A phenylalanine on a strand of the target, a Rieske (2Fe-2S) domain-containing protein, is the landmark of this site: side chains from a 122-residue nanobody gather around its ring. Nobody has measured binding here, and every structure and outcome is a computed prediction.

Target sequence: MTSQHQPDDMTKQVQVAPAGELPPGQRKLVFVDGRSIVLFNIDGALHAIDNSCPHNGASLANGRLEGSILQCPAHGLRFDLAKSCEPGSASLCLRRFQLREEEGSLMLLVESSTAP

Starting nanobody: EVQLVESGGGLVQPGRSLTLSCAASGFTVSSYVTGWYRQAPGKQRELVALISSGSTDYADSVKGRFTISRDNAKNSIYLQMNSLRPEDTALYYCAKSNSPGTVDINGGGLYWGQGTQVTVSS

Computed backbone of the complex, before any changes:
């Protein structure tokens, strides 16, 4: 007998694209629960981040991407998407989200909209 | 058949305002991500503003000056452009996403109209 695994009630899955429709160099913007999340494919690695720049709230959707370095269009602040965020300054840390491939689709995992 | 028809462009002086309109047919504007892109001569088409259920997104260069809105009864979207600058000169396109909550920012997966010209000059 095998146990059924249930998803976490605090995590919402959003289908954002078919699995092959975020190739390298493409980016998508996802609107969910009053927020926007921008998706990148960098050399086969998928990233999902809060679209709001931690420095000033500017939209990162149009930011220049050079390799793994995303440049905020407002003041040119640079974020390396390949690196872990170092503690110490909120303006240096991108908020990240998980992506999962499920049955041929990309699924974005977001927290429920219920506030603390 | 999806159709998007832009109007309201024109020649204006810097500091003035314009309202762009986009009449949509073949889909319900409230069910998709819709918005505005622009293309200046010799430049790539760039995102200006997007609207989805309860959310908006603006390019940094227009934030605080431009406002996207929609009228679900008229199945239309609008761009109010205030404090226009010469760098806002471009052909403005109304756009619709393929998917209800997701839009390809730089790629094909958008439907576009024919565009309306905005020229900001003294």
């Amino acid at each position: 007998m095998t146990s059924q695994h249930q998803p976490d009630d605090m995590t919402k899955q959003v289908q954002v694209a078919p699995a092959g429709e975020l190739p390298p160099g493409q980016r998508k913007l996802v609107f969910v629960d009053g927020r926007s999340i921008v998706l990148f494919n960098i050399d086969g690695a998928l990233h999902a981040i809060d679209n709001s720049c931690p420095h000033n709230g500017a939209s990162l959707a149009n930011g220049r991407l050079e390799g793994s370095i995303l440049q905020c269009p407002a003041h040119g602040l640079r974020f390396d998407l390949a690196k872990s965020c170092e503690p110490g300054s909120a303006s240096l840390c991108l908020r990240r989200f998980q992506l999962r491939e499920e049955e041929g689709s990309l699924m974005l995992l977001v927290e429920s909209s219920t506030a603390p | 058949e999806v159709q998007l028809v832009e109007s309201g462009g024109g020649l204006v002086q810097p500091g003035r305002s314009l309202t762009l309109s986009c009449a949509a047919s073949g889909f319900t504007v409230s069910s998709y991500v819709t918005g505005w892109y622009r293309q200046a001569p010799g430049k790539q088409r760039e995102l200006v503003a997007l609207i989805s259920s309860g959310s908006t997104d603006y390019a940094d260069s227009v934030k605080g000056r431009f406002t996207i809105s929609r009228d679900n009864a008229k199945n239309s979207i609008y761009l109010q452009m205030n404090s226009l600058r010469p760098e806002d000169t471009a052909l403005y396109y109304c756009a619709k996403s393929n998917s209800p909550g997701t839009v390809d920012i730089n790629g094909g997966g958008l439907y576009w109209g024919q565009g309306t010209q905005v020229t900001v000059s003294s």

Numbering runs sequentially along each chain rather than by an antibody scheme. The phenylalanine is target F31, and against it lie binder V33 from CDR1 and L50, S52, S55 and D57 from CDR2. CDR3 runs beside the same strand, with binder G101, V103 and I105 hydrogen-bonding backbone to backbone with target F31, L29 and R27, respectively. Each trial modifies the incumbent, the best design so far, which at first is the starting nanobody.

## Trial 1: I105M

Problem: What does I105M, in CDR3, do to binding?

Solution: It impairs predicted binding. Binder I105 nestles against target R27, K28, L29 and A61, whereas the methionine variant cannot be placed with confidence. Methionine is also hydrophobic, so its longer, more flexible, unbranched shape may be the difficulty. I105 stays.

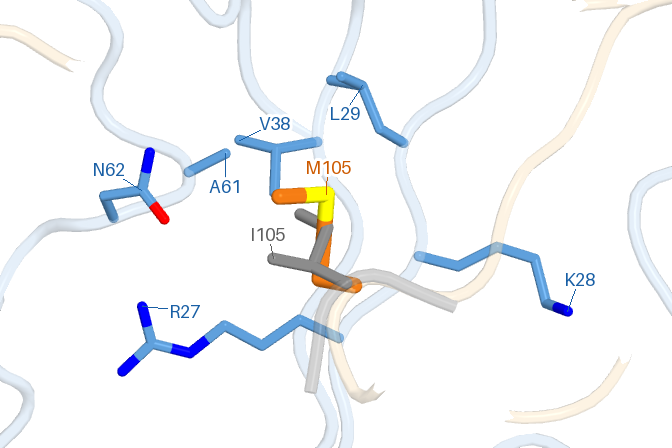
I105M beside target R27, K28, L29 and A61, with the old side chain gray, the new one orange and target residues blue. Throughout, dashed lines are the polar contacts of just the one model drawn; only those that persist from model to model count as bonds in the text.

## Trial 2: I105N

Problem: Is there any binding penalty from I105N?

Solution: Yes, a large one is predicted. The packed isoleucine gives way to a polar amide, and no reliable binding arrangement emerges. Asparagine probably loses favorable interactions with water while offering little to target L29 and A61. The incumbent stands.

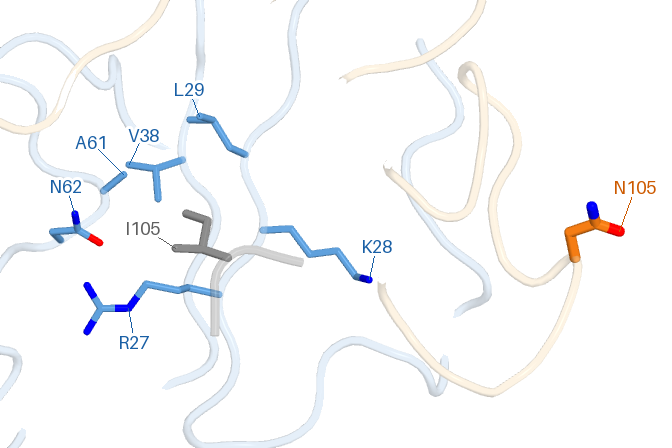
I105N, laid onto the earlier design's pose, near target R27, K28, L29 and A61.

## Trial 3: N106Q

Problem: Relative to the incumbent, is the N106Q variant a tighter or a looser binder?

Solution: Neither; predicted affinity is about the same. In CDR3, N106 only grazes target Q26 and R27. The longer glutamine hydrogen-bonds to the backbone of target G25 and rests against R27, but added contacts need not bring a net benefit. N106 is retained.

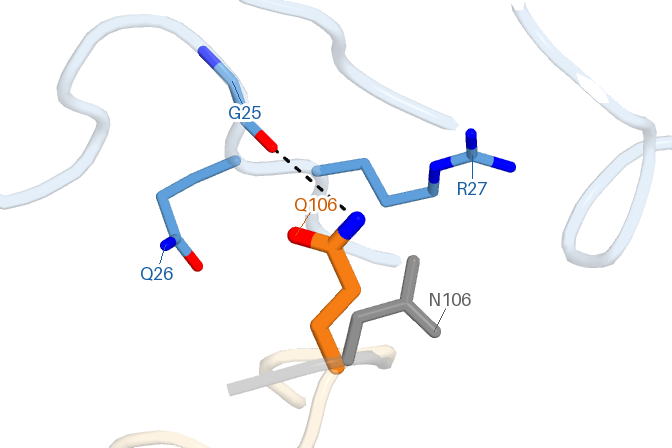
N106Q with target G25, Q26 and R27.

## Trial 4: L50W/Y58L

Problem: Is L50W/Y58L, in CDR2, likely to make the binder stickier?

Solution: No, it is predicted to be far less sticky. In the incumbent, L50 leans on target F31 and Y58 just brushes target S59; the variant has no dependable placement. Tryptophan might crowd the ring, or losing tyrosine might unsettle CDR2, and the pair cannot tell us which. Neither replacement is kept.

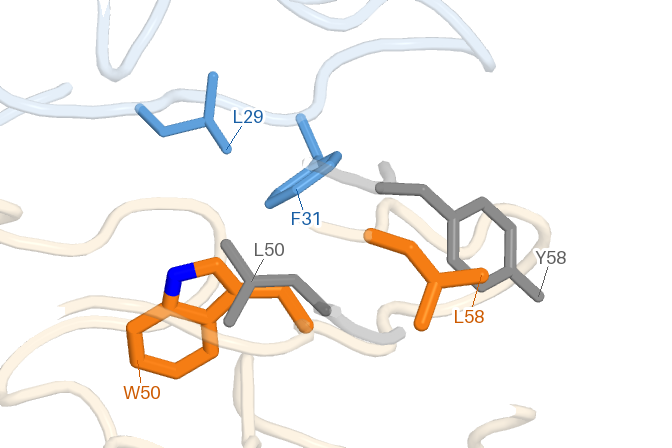
L50W/Y58L with target L29 and F31.

## Trial 5: V33Y

Problem: How does V33Y, in CDR1, affect binding?

Solution: It weakens modelled binding. Binder V33 sits against target F31, and with tyrosine there the complex becomes uncertain. Aromatic rings can pair well, but this space, shared with CDR2, may be too small for another. V33 remains.

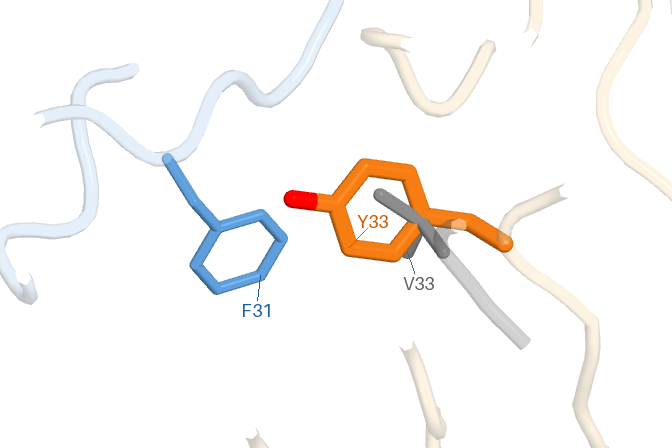
V33Y beside target F31.

## Trial 6: G101W

Problem: Does G101W, in CDR3, carry any binding penalty?

Solution: None; the prediction is a bonus. Tryptophan preserves glycine's backbone hydrogen bond with target F31, adds packing against target V14 and hydrogen-bonds to the backbone of target Q15. Binder D104 stops packing against target K28, but covering surface that glycine cannot reach seems to outweigh that. The G101W variant becomes the incumbent.

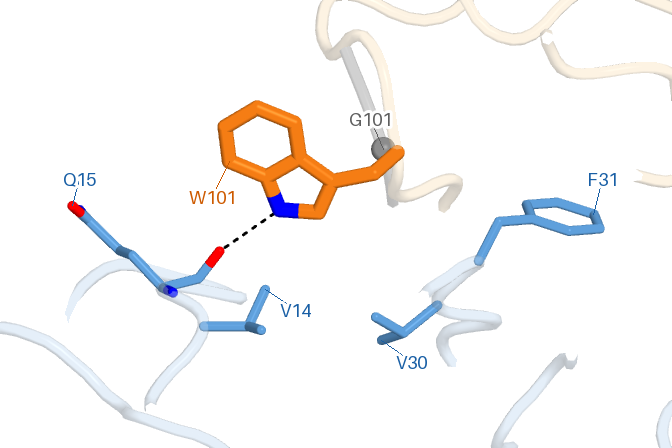
G101W with target V14, Q15, V30 and F31.

## Trial 7: I105D

Problem: Does the I105D variant bind more tightly or more loosely than the incumbent?

Solution: Far more loosely, by prediction. Isoleucine's fit against target R27, K28, L29 and A61 gives way to no trustworthy complex. The arginine and lysine might look inviting to an acid, but this position probably needs nonpolar packing, and burying a charge is costly. I105 stays.

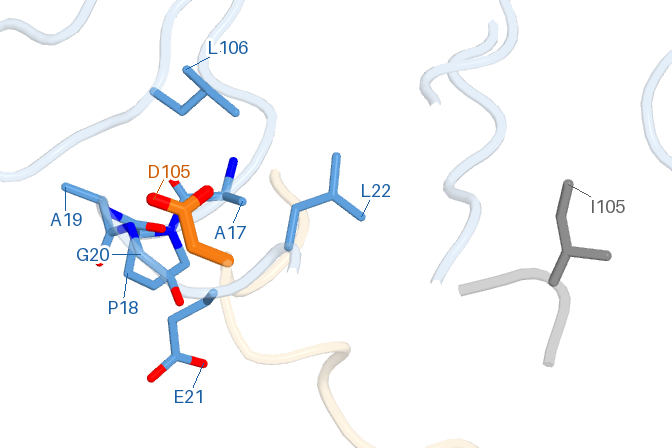
I105D, laid onto the earlier design's pose, with target A17, P18, A19, G20, E21 and L22.

## Trial 8: V33L/T102W

Problem: Should we expect a stickier binder from V33L/T102W?

Solution: No, a much less sticky one is predicted. Binder V33 meets target F31, while T102 in CDR3 fits against target V16, K28 and V30. Both replacements add bulk, and the variant's position on the target is unresolved. Crowding is plausible, though neither replacement can be blamed alone. Both are dropped.

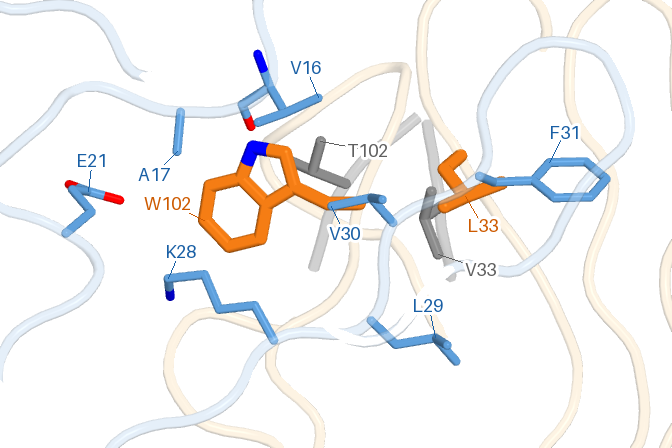
V33L/T102W with target V16, K28, V30 and F31.

## Trial 9: D57N/Y58D

Problem: What does D57N/Y58D, in CDR2, do to binding?

Solution: It leaves predicted binding about unchanged. Binder N57 keeps aspartate's hydrogen bonds to target N51 and S59 but loses its packing against L29 and F31. Binder position 58 still only skims target S59.

Elsewhere, hydrogen bonds form from binder L47 to target N62 and binder T102 to target V16, while those from binder K63 to target G57 and binder N106 to target R27 disappear. The gains and losses may cancel, and the incumbent holds.

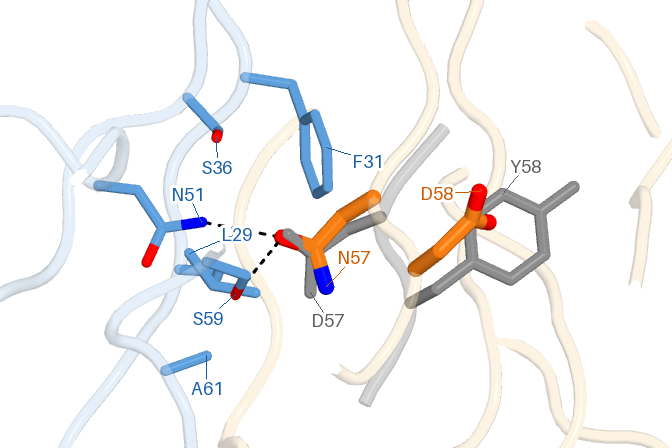
D57N/Y58D with target L29, F31, N51 and S59.

## Trial 10: W101I

Problem: Is there a binding cost to W101I?

Solution: No, there is a computed gain. Isoleucine gives up tryptophan's contacts with target V14 and Q15 and settles against V30, keeping the backbone bond with F31. Binder T102 also gains a hydrogen bond to the backbone of target V16. A beta-branched residue favors an extended backbone, which may help CDR3 lie along the target strand. The incumbent now carries I101.

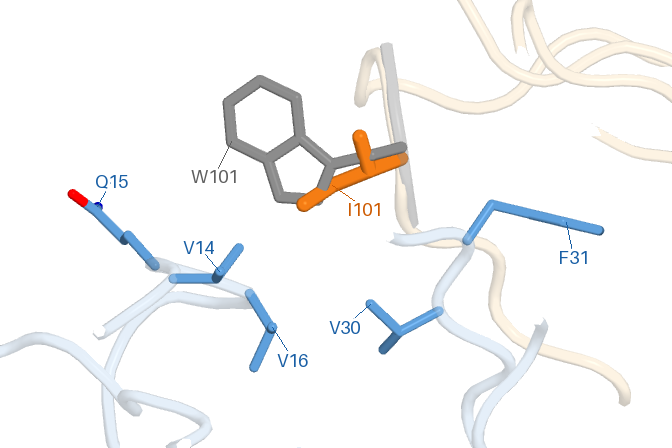
W101I with target V14, Q15, V16, V30 and F31.

## Trial 11: V103W

Problem: Against the incumbent, is the V103W variant tighter or looser?

Solution: It is modelled as looser. Binder V103, in CDR3, both hydrogen-bonds to the backbone of target L29 and packs against that residue. Tryptophan keeps the bond but loses the packing, so a larger side chain need not make better contact. A new contact between binder N106 and target Q26 apparently fails to compensate. V103 stays.

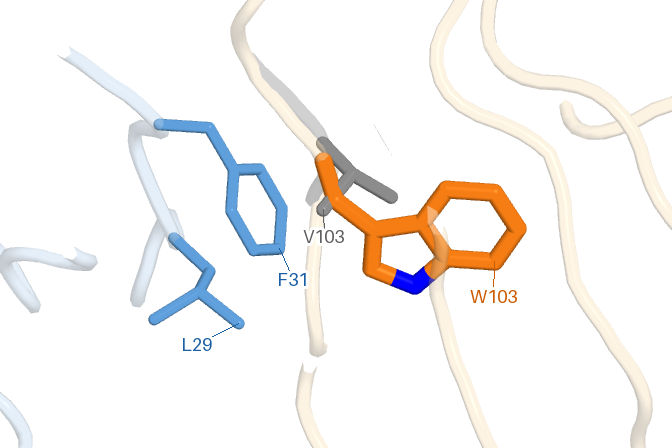
V103W beside target L29 and F31.

## Trial 12: L50V/N106D

Problem: Is L50V/N106D likely to make the binder stickier?

Solution: No, expected binding is much the same. Binder V50 still reaches target F31, as leucine does. Binder D106 loses asparagine's hydrogen bond to the backbone of target R27 and makes only glancing contact, while binder L47 gains a backbone hydrogen bond to target N62. The pair is tolerated but not carried forward.

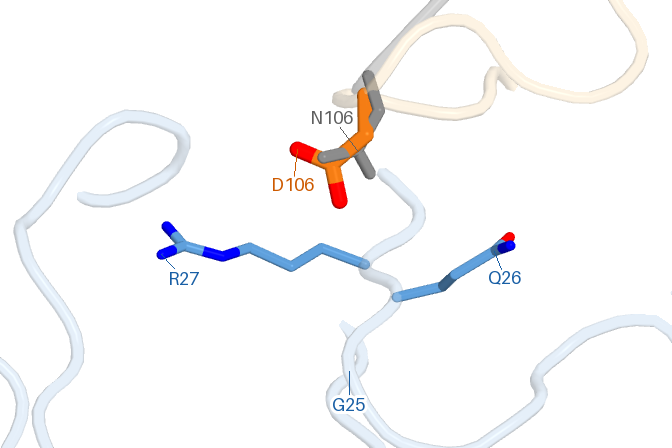
N106D with target G25, Q26 and R27.

## Trial 13: D57S

Problem: What effect does D57S have on binding?

Solution: It impairs computed binding. Binder D57 hydrogen-bonds to target N51 and S59 and lies against L29 and F31. Serine retains the N51 and F31 contacts but loses S59 and L29, suggesting that it is too short to span this part of the site. D57 remains.

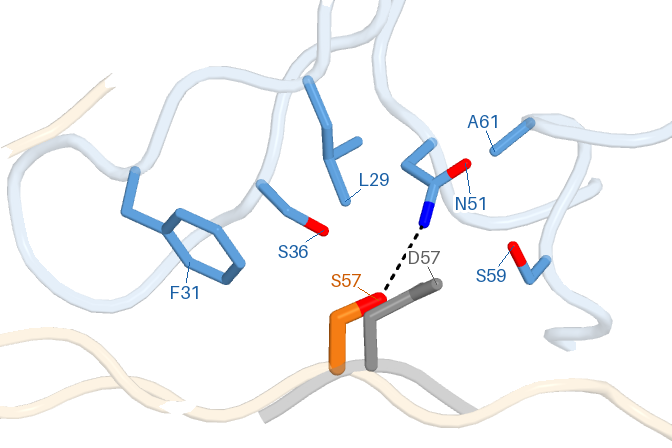
D57S with target L29, F31, N51 and S59.

## Trial 14: D57N

Problem: Any binding penalty from D57N alone?

Solution: Essentially none is predicted, and no bonus either. Asparagine reproduces aspartate's hydrogen bonds to target N51 and S59 and its packing against L29 and F31. Set beside serine, this suggests that reach and hydrogen bonding matter more here than negative charge. The incumbent keeps D57.

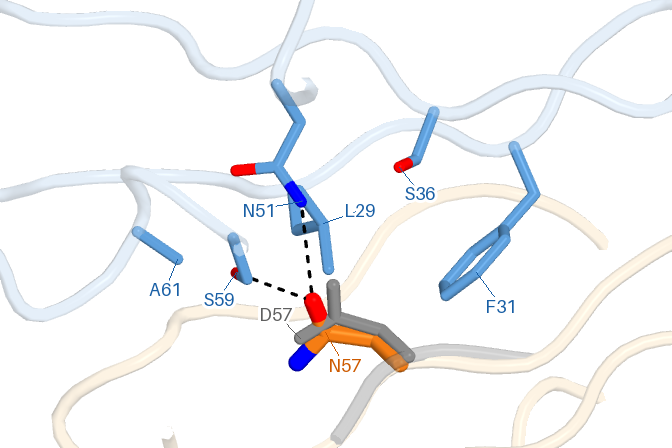
D57N with target L29, F31, N51 and S59.

## Trial 15: T102M

Problem: Does T102M give a tighter or a looser binder than the incumbent?

Solution: A far looser one is predicted. Methionine still touches target V16 and V30, but lacks threonine's hydrogen bond to the V16 backbone and its contact with K28. Its neighbors also lose packing: binder I101 with target V30, and binder V103 with target L29. The long side chain may disturb the fit of this whole stretch. T102 stays.

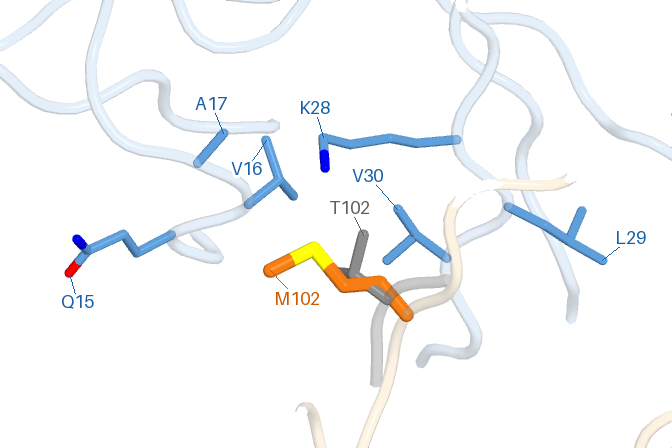
T102M with target V16, K28, L29 and V30.

## Trial 16: I105L/G108N

Problem: Should we expect a stickier binder from I105L/G108N, in CDR3?

Solution: Yes, it is predicted to be stickier. Leucine preserves isoleucine's backbone bond with target R27 and its packing against R27, K28, L29 and A61. Binder N108 hydrogen-bonds to target Q26, where glycine has no consistent contact, and binder N106 now rests against Q26 too. These additions may explain the gain, but neither replacement is tested alone. Both enter the incumbent.

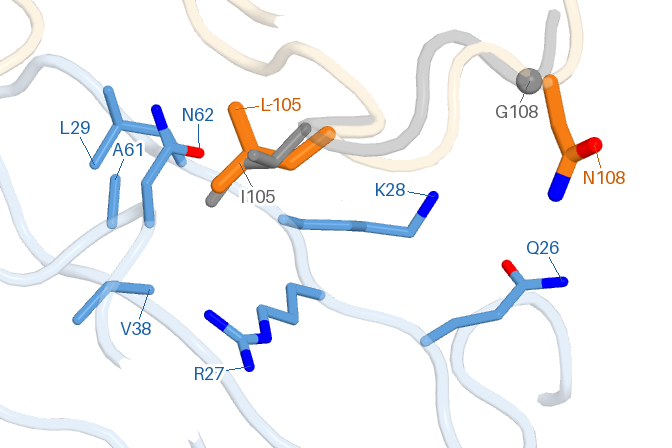
I105L/G108N with target Q26, R27, K28, L29 and A61.

## Trial 17: G54S

Problem: What does G54S, in CDR2, do to binding?

Solution: It leaves modelled binding about where it is. Serine, like glycine, scarcely meets target G34. Neighboring binder S55 shifts its packing from target F31 to G34, apparently an even exchange. G54 is retained.

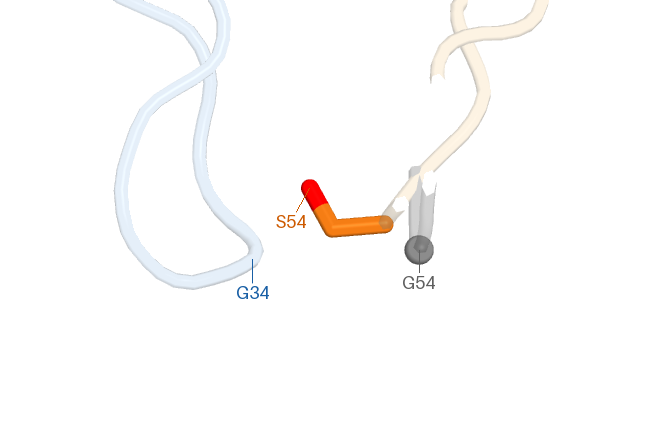
G54S beside target G34.

## What this target wants

The best design overall comes from trial 16. It carries G101I/I105L/G108N relative to the start and is predicted to bind far better, with a confidently modelled interface.

Final nanobody: EVQLVESGGGLVQPGRSLTLSCAASGFTVSSYVTGWYRQAPGKQRELVALISSGSTDYADSVKGRFTISRDNAKNSIYLQMNSLRPEDTALYYCAKSNSPITVDLNGNGLYWGQGTQVTVSS

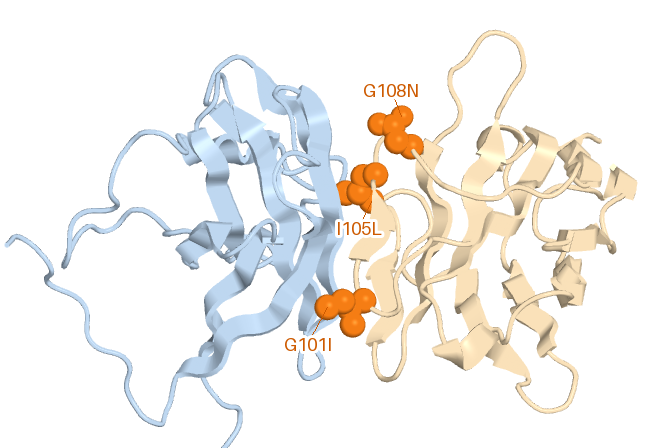
The whole final complex, with the target pale blue, the binder pale orange and the side chains that differ from the start as orange spheres.

The predictions favor a CDR3 that pairs its backbone with target R27, L29 and F31 and supplies compact, branched side chains. At binder position 101, tryptophan beats glycine, and isoleucine against target V30 beats tryptophan. Threonine suits 102, where it bonds to the backbone of target V16, and valine suits 103. Position 105 favors a branched hydrophobe: isoleucine, or leucine accompanied by N108 reaching target Q26. Binder D104 forms a salt bridge with target K28, though no replacement tests its worth.

Around target F31, the predictions favor modest aliphatic residues at binder positions 33 and 50, and aspartate or asparagine at 57 to reach target N51 and S59. Framework residues D60, against target P73 and A74, and K63, bonded to target G57, extend the interface but are likewise untested. Binder positions 54 and 106 appear tolerant of the conservative replacements tried.

The predictions argue against methionine, asparagine or aspartate at 105, serine at 57, and extra bulk in the form of tyrosine at 33, methionine at 102 or tryptophan at 103. Where a side chain already fits closely, they favor preserving its size and character.